Designing a minibinder for the helix of V-type proton ATPase subunit G

The chemical problem with V-type proton ATPase subunit G, here from Ecdysozoa, is that the site is a long, exposed helical surface. Alanines and scattered larger hydrophobic residues lie between lysines, arginines and glutamates, so a binder has to cover nonpolar patches while living next to a lot of charge. Nothing here has been assayed: the structures and all effects on binding are a model's predictions.

Target sequence: MASQTQGIQQLLAAEKRAAEKINEARKRKAQRLKQAKQEAQAEIEKYRLERERQFKEYEQKYLGKKEDIEMKIKQDTEDTIKKMEDSVVKNKQQVCYQ

The starting design is a 92-residue minibinder with two helices joined by a loop: GFKKALKEAKKEVKEAYKELKADVKDLGKDYKEVLKIAKKIDGDDDLKKAKSAAKKIKKAIKILQKDIKEVKDFLRDLEDIEREFEREEERQ

Structure prediction before any mutation:
């Protein structure tokens, strides 16, 4: 009687701990990934803006080579942004789907 | 700068990975405890409760294992971006 009741109480306690742990674990995961995305996105945007500034300086000095350089910088910037955007969309979908 | 921001982002993602692995380990202990208790239980109703608890804990483990995979994939994406940035720096 007392030992069976104690066993059931231990079962319910373990189930409750598991429910609480999964909630806290998923909340902390979301917080850390949000922080990571914020830190990375801010610096990637700064990098993109600096490359645009350098491109405009090239435009003024090198009119004949301008189109080749613009095309390369634009392609590299778009590729980098696309990879970051794909990573953000993937992680956002996974969090919502859970 | 850019490298420092990626380093800090990777640090946060690595910490999420570490915390999730510890949580899965702890849930594994809870799962084993429930199974041990279930071996001592007489009666169909109490045994159903033990099976239900074990099933819920196993489901929680699977969810966190999926979260671990997501975190590892995100870390890989950050490492790929870092390598692309380093490649572009060497060209300039």
């Amino acid at each position: 009687m007392a030992s069976q009741t104690q066993g059931i109480q231990q079962l319910l306690a373990a189930e409750k701990r598991a429910a609480e742990k999964i909630n806290e674990a998923r909340k902390r995961k979301a917080q850390r990934l949000k922080q990571a995305k914020q830190e990375a996105q801010a610096e990637i945007e700064k990098y993109r803006l600096e490359r645009e500034r350098q491109f405009k300086e090239y435009e003024q000095k090198y009119l004949g080579k301008k189109e080749d350089i613009e095309m390369k910088i634009k392609q590299d910037t778009e590729d980098t942004i696309k990879k970051m955007e794909d990573s953000v969309v993937k992680n956002k979908q996974q969090v919502c789907y859970q | 700068g850019f490298k420092k921001a990626l380093k800090e982002a990777k640090k946060e993602v690595k910490e999420a990975y570490k915390e999730l692995k510890a949580d899965v380990k702890d849930l594994g202990k809870d799962y084993k405890e429930v199974l041990k208790i279930a071996k001592k239980i007489d009666g169909d109703d109490d045994l159903k409760k033990a099976k239900s608890a074990a099933k819920k804990i196993k489901k929680a483990i699977k969810i966190l294992q999926k979260d671990i995979k997501e975190v590892k994939d995100f870390l890989r994406d950050l490492e790929d971006i870092e390598r692309e940035f380093e490649r572009e720096e060497e060209r300039q």

Replacements are always in the binder. Each variant is made from and compared with the template, meaning the best design so far.

What E8D/L20Y/A50S does, basically, is cut predicted binding sharply. In the template, L20 rests against target K29, while E8 and A50 only graze target E39 and L11. The variant cannot be placed reliably, so there are no new contacts to read. A bulky ring at 20 may crowd the interface, but the three replacements can't be separated.

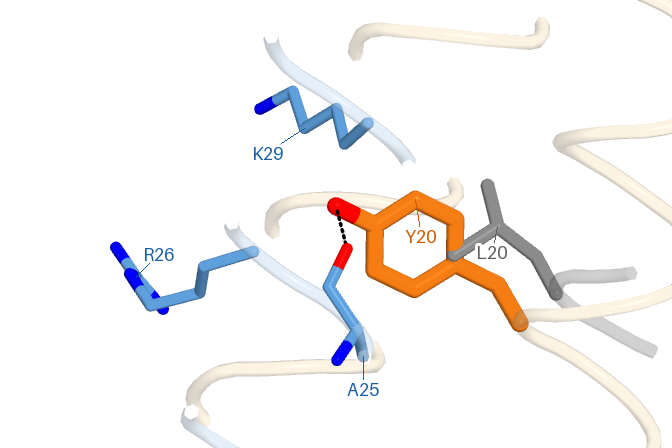
L20Y near target A25, R26 and K29, with the old side chain gray, the new one orange and target residues blue. Only one of the repeated predictions is pictured each time, with dashes for its possible hydrogen bonds; the text counts only contacts that most of the models share.

The I81T variant is predicted to bind about as well as the template. Isoleucine sits against target I44, and the smaller, more polar threonine hardly reaches it. That contact seems to contribute little by itself.

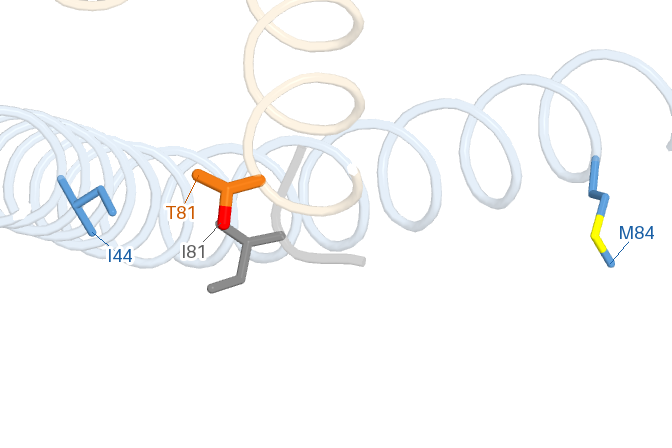
I81T with target I44 and M84.

Carrying D30I, the modelled complex appears more stable than the template's. The aspartate's salt bridge to target R17 gives way to an isoleucine lying across target A14, R17 and A18, though binder K56 loses some contact with target E15. Alanines leave room on a helix surface and arginine has a nonpolar stem, so covering them is probably worth more than an exposed ion pair. This becomes the template.

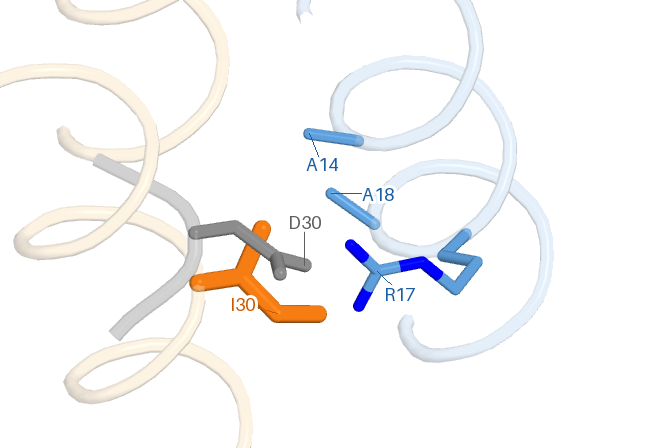
D30I with target A14, R17 and A18.

Following L27G, predicted binding is greatly reduced. Leucine covers target A18 and K21, and with glycine the model finds no dependable arrangement for the complex. Glycine both removes the side chain and destabilizes helices, and either could explain the loss.

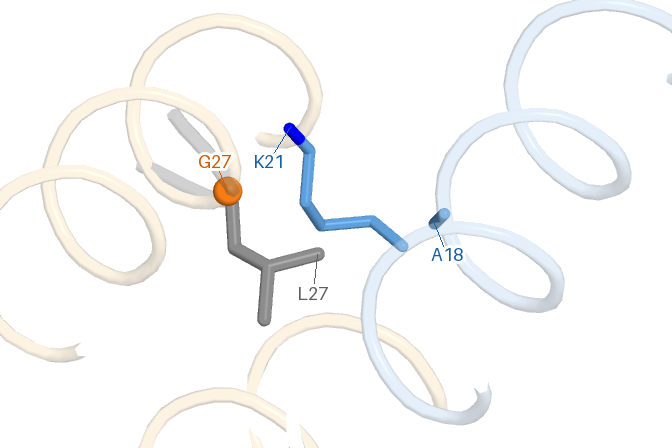
L27G with target A18 and K21, the variant laid onto the earlier design's pose.

Versus the template, A5R/E12N/D46I is predicted to be the weaker binder. R5 adds a salt bridge to target E43, and I46 keeps target I8 while reaching Q4. N12, however, has only a hydrogen bond to target R32, where glutamate made a salt bridge and touched Q35 and A36, albeit near the like-charged E39. Binder E19 and A53 also lose contact surface. The thinner hold around R32 is a possible cause.

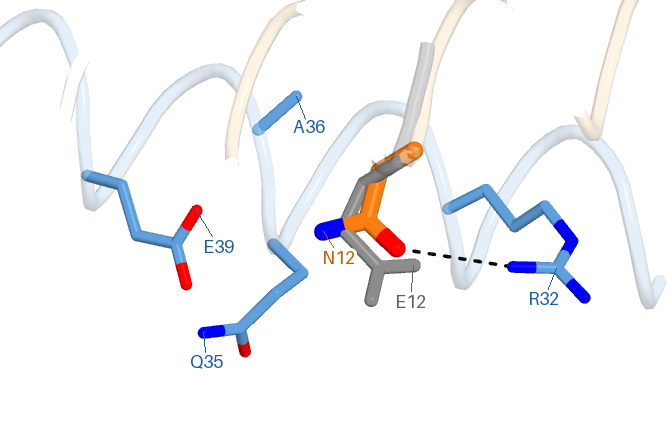
E12N with target R32, Q35, A36 and E39.

What L20F/L64P/E70D does, basically, is lower expected binding drastically. In the template, L20 and E70 meet target K29, the latter through a salt bridge, and L64 covers target I22 and A25. The variant has no trustworthy placement. Proline could disrupt the second helix here, but this is also another aromatic at 20, so the blame stays shared.

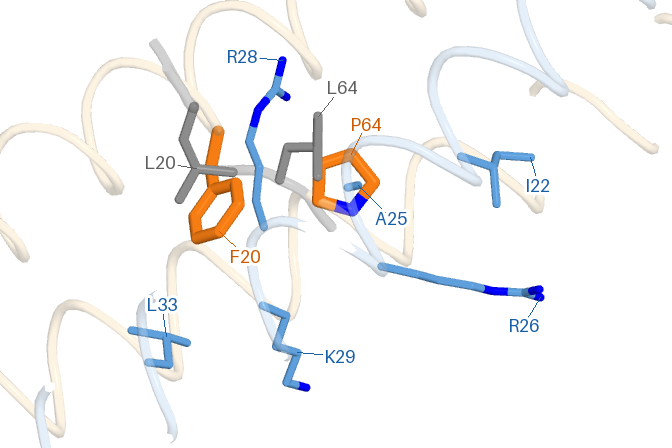
L20F and L64P with target I22, A25, R26, R28, K29 and L33.

The I30W/K40E/L64I variant binds worse, by prediction. W30 gives up target A14 and reaches toward K21, while binder I57 shifts from target A18 to A14. I64 keeps target I22 but not A25, and E40 loses the lysine's faint touch on target Q4. The aliphatic side chains already at 30 and 64 may simply fit these shallow patches better.

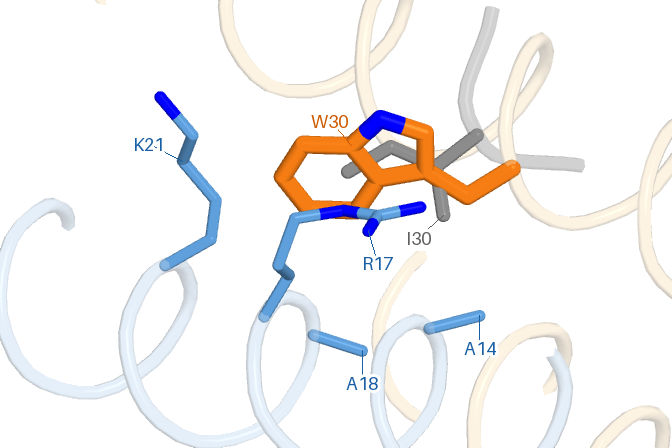
I30W with target A14, R17, A18 and K21.

Carrying E89A, the computed complex appears about as stable as the template's. Neither residue keeps in contact with the target, which fits the lack of effect.

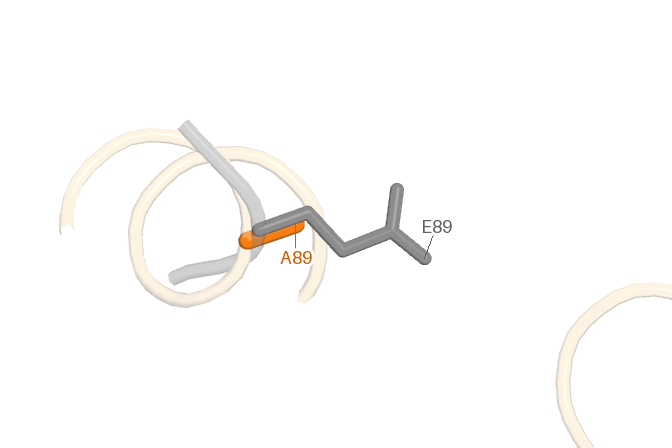
E89A, with the old binder laid onto the new pose and no target residue close enough to draw.

Following I41M/D46N/A53S, predicted binding is enhanced. In the loop, isoleucine only brushes target Q4 and L11, whereas the longer methionine settles over G7, I8 and L11. N46 stays against target I8 and adds a hydrogen bond to Q4. S53 trades contact with target L11 for a hydrogen bond to target E15. Binder K40 also gains a backbone hydrogen bond to Q4. Nonpolar cover with polar partners at its edges plausibly suits this end of the site, though no single replacement can be credited. All three go into the template.

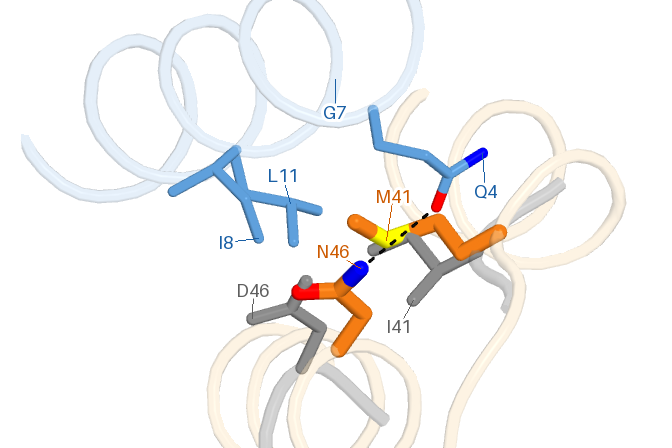
I41M and D46N with target Q4, G7, I8 and L11.

Versus the template, E8H/D42E/K56L is predicted to be about an equally good binder. H8 just reaches target E39, and E42 keeps the backbone hydrogen bond to target Q4 while lying closer against it. L56 touches target E15 without the lysine's salt bridge. M41 slips off target I8 and L11, and I30 off A18, so gains and losses may cancel.

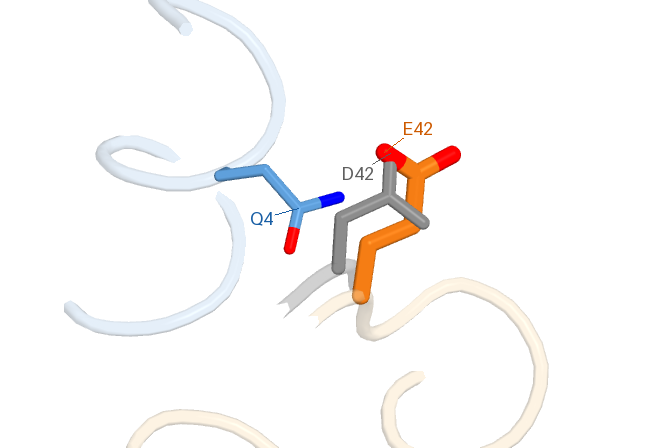
D42E with target Q4.

What E15D/K40R/L78K does, basically, is leave predicted binding about where it is. Binder D15 adds a salt bridge to target R32, R40 adds a hydrogen bond to target Q10, and K78 drops a marginal contact with target A40. M41 again leaves I8 and L11, which may offset the new polar bonds.

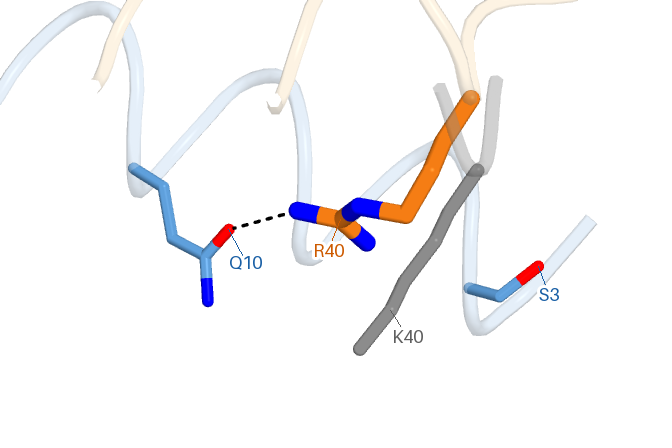
K40R with target S3 and Q10.

The F2Y/V34Q/D67P variant is expected to bind about equally. Y2 keeps target Y47 but lets go of E43 and I44, and Q34 touches target L11 as valine does. P67 stays against target K29 without the aspartate's salt bridges to R26 and K29. Binder E12 gains some contact, but the contacts don't really explain why a mid-helix proline is tolerated.

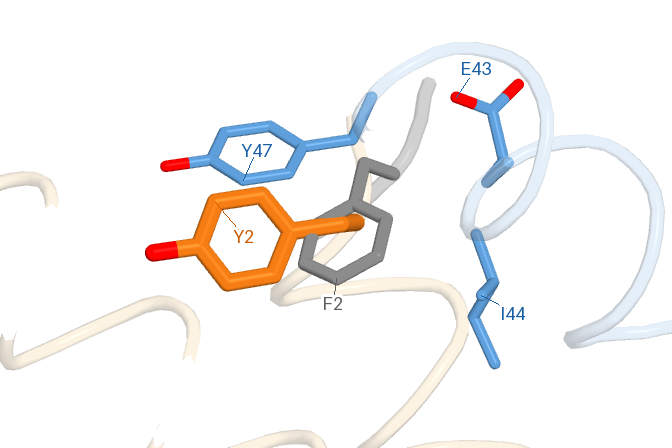
F2Y with target E43, I44 and Y47.

Carrying D23W/D26Y/K49F, the modelled complex appears far less stable than the template's. The rings at 23 and 26 still touch target K21, but the aspartates' salt bridges to K21, and from 23 to R28, are gone. Binder L27 loses K21 too. F49 spreads from target I8 onto L11 and L12, while M41 loses L11. Leaving K21 with no acidic partner is a plausible cost, though it isn't isolated.

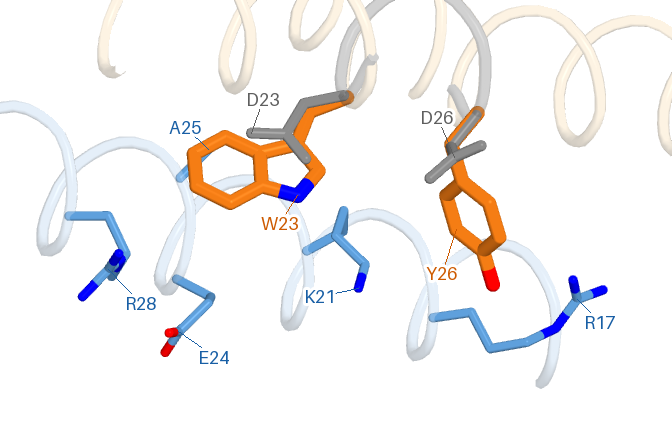
D23W and D26Y with target R17, K21, E24, A25 and R28.

Following E12M/E19T/K40R, computed binding is reduced. M12 lies on target Q35 and A36 instead of pairing with R32, and T19 offers R32 a hydrogen bond in place of salt bridges to R28 and R32. R40 again reaches target Q10, and M41 again slips. Those last changes also occur in the neutral E15D/K40R/L78K, so stripping the acids from these arginines is the likelier cause.

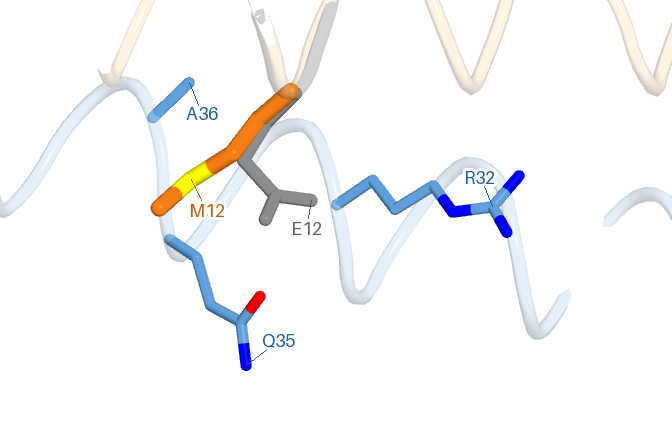
E12M with target R32, Q35 and A36, the old binder laid onto the new pose.

Versus the template, F2Y/A16P/E33Q is predicted to bind about as well. Y2 again keeps only target Y47, P16 touches target R32 as alanine does, and Q33 turns a salt bridge with target R17 into a hydrogen bond. Binder E12 loses its bridge to R32, while binder E84 gains one to target R48, and L6 and F85 take up target I44. The contacts seem to be redistributed with little net cost.

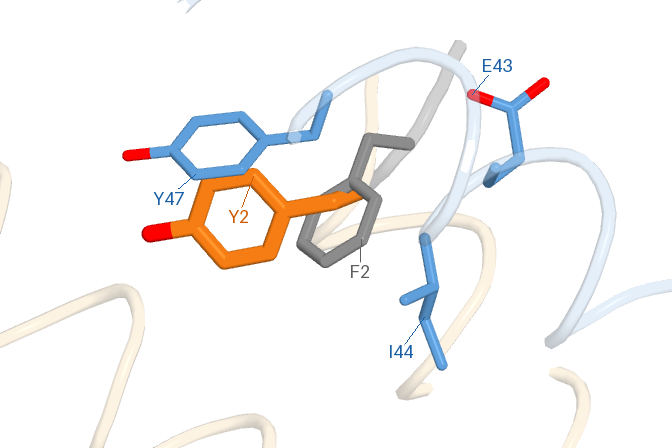
F2Y with target E43, I44 and Y47.

What D23E/L27P/F85Q does, basically, is weaken predicted binding a great deal. E23 keeps the salt bridge to target R28 but loses K21, P27 moves off target A18 toward I22, and Q85 scarcely reaches the target Y47 that phenylalanine leans on. Given the glycine result, losing L27 is the leading suspect, since proline also uncovers A18 and strains a helix.

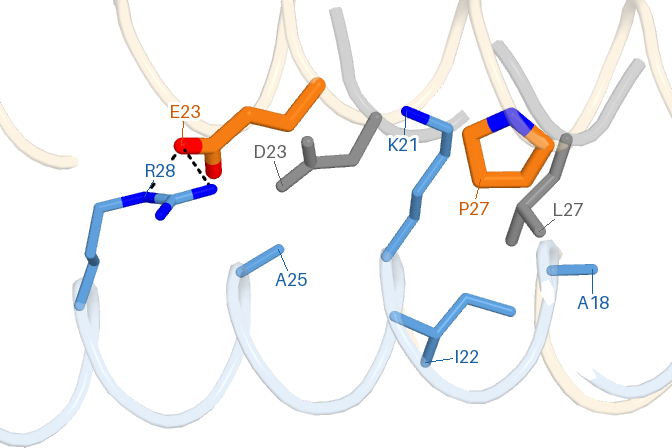
D23E and L27P with target A18, K21, I22, A25 and R28.

The F2W/D23Y/E88D variant binds better, according to the prediction. W2 holds only target Y47, while binder L6 picks up I44. Y23 gives up the salt bridges to target K21 and R28, but lies across K21, E24 and A25 and hydrogen bonds to E24. D88 keeps the bridge to target R51 and adds close contact. Binder L20 gains target A25, and E84 pairs with target R48. Unlike in D23W/D26Y/K49F, D26 is still there for K21, which may be what makes a ring at 23 affordable. The credit is shared, and all three are kept.

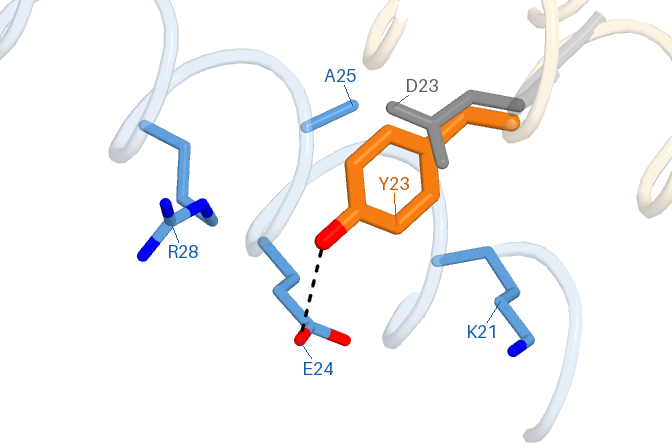
D23Y with target K21, E24, A25 and R28, the old binder laid onto the new pose.

That variant is the overall best, with a confidently modelled interface and far better predicted binding than the start. It carries F2W/D23Y/D30I/I41M/D46N/A53S/E88D: GWKKALKEAKKEVKEAYKELKAYVKDLGKIYKEVLKIAKKMDGDDNLKKAKSSAKKIKKAIKILQKDIKEVKDFLRDLEDIEREFERDEERQ

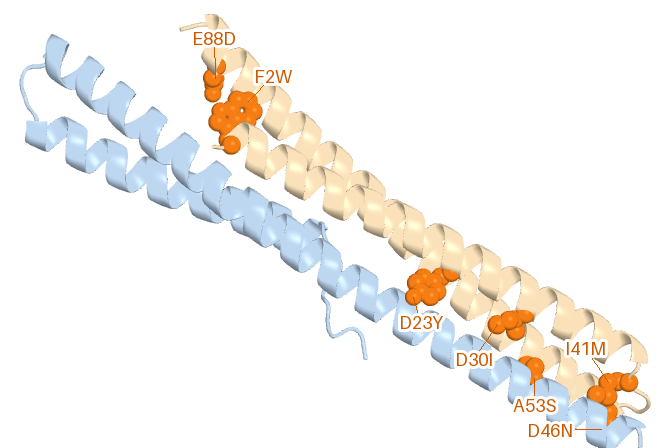
The whole final complex, target pale blue and binder pale orange, with side chains that differ from the start as orange spheres.

For this target, the predictions favor aliphatic side chains along the alanine-rich middle of the site. The clearest cases are binder L27 and I30, over target A14, A18 and the stems of R17 and K21. Leucines at 20 and 64, around target I22, A25 and K29, look worth keeping, though they are only changed alongside other positions. Toward the target's N-terminus, the favored set is a methionine at 41 over G7, I8 and L11, with neutral hydrogen bonders at 46 and 53 for Q4 and E15.

Along the charged edge, the predictions favor acids at binder 26 for target K21 and at 12 and 19 for target R28 and R32, with a tyrosine at 23 reaching target E24. At the far end, the best design has an aromatic at 2 against target Y47 and acids at 84 and 88 for target R48 and R51, while 81 and 89 tolerate the replacements tried. What the predictions argue against is glycine or proline at 27 and, less certainly, aromatics at 20, tryptophan at 30, proline at 64, or removing the acidic partners of K21 or R32 together.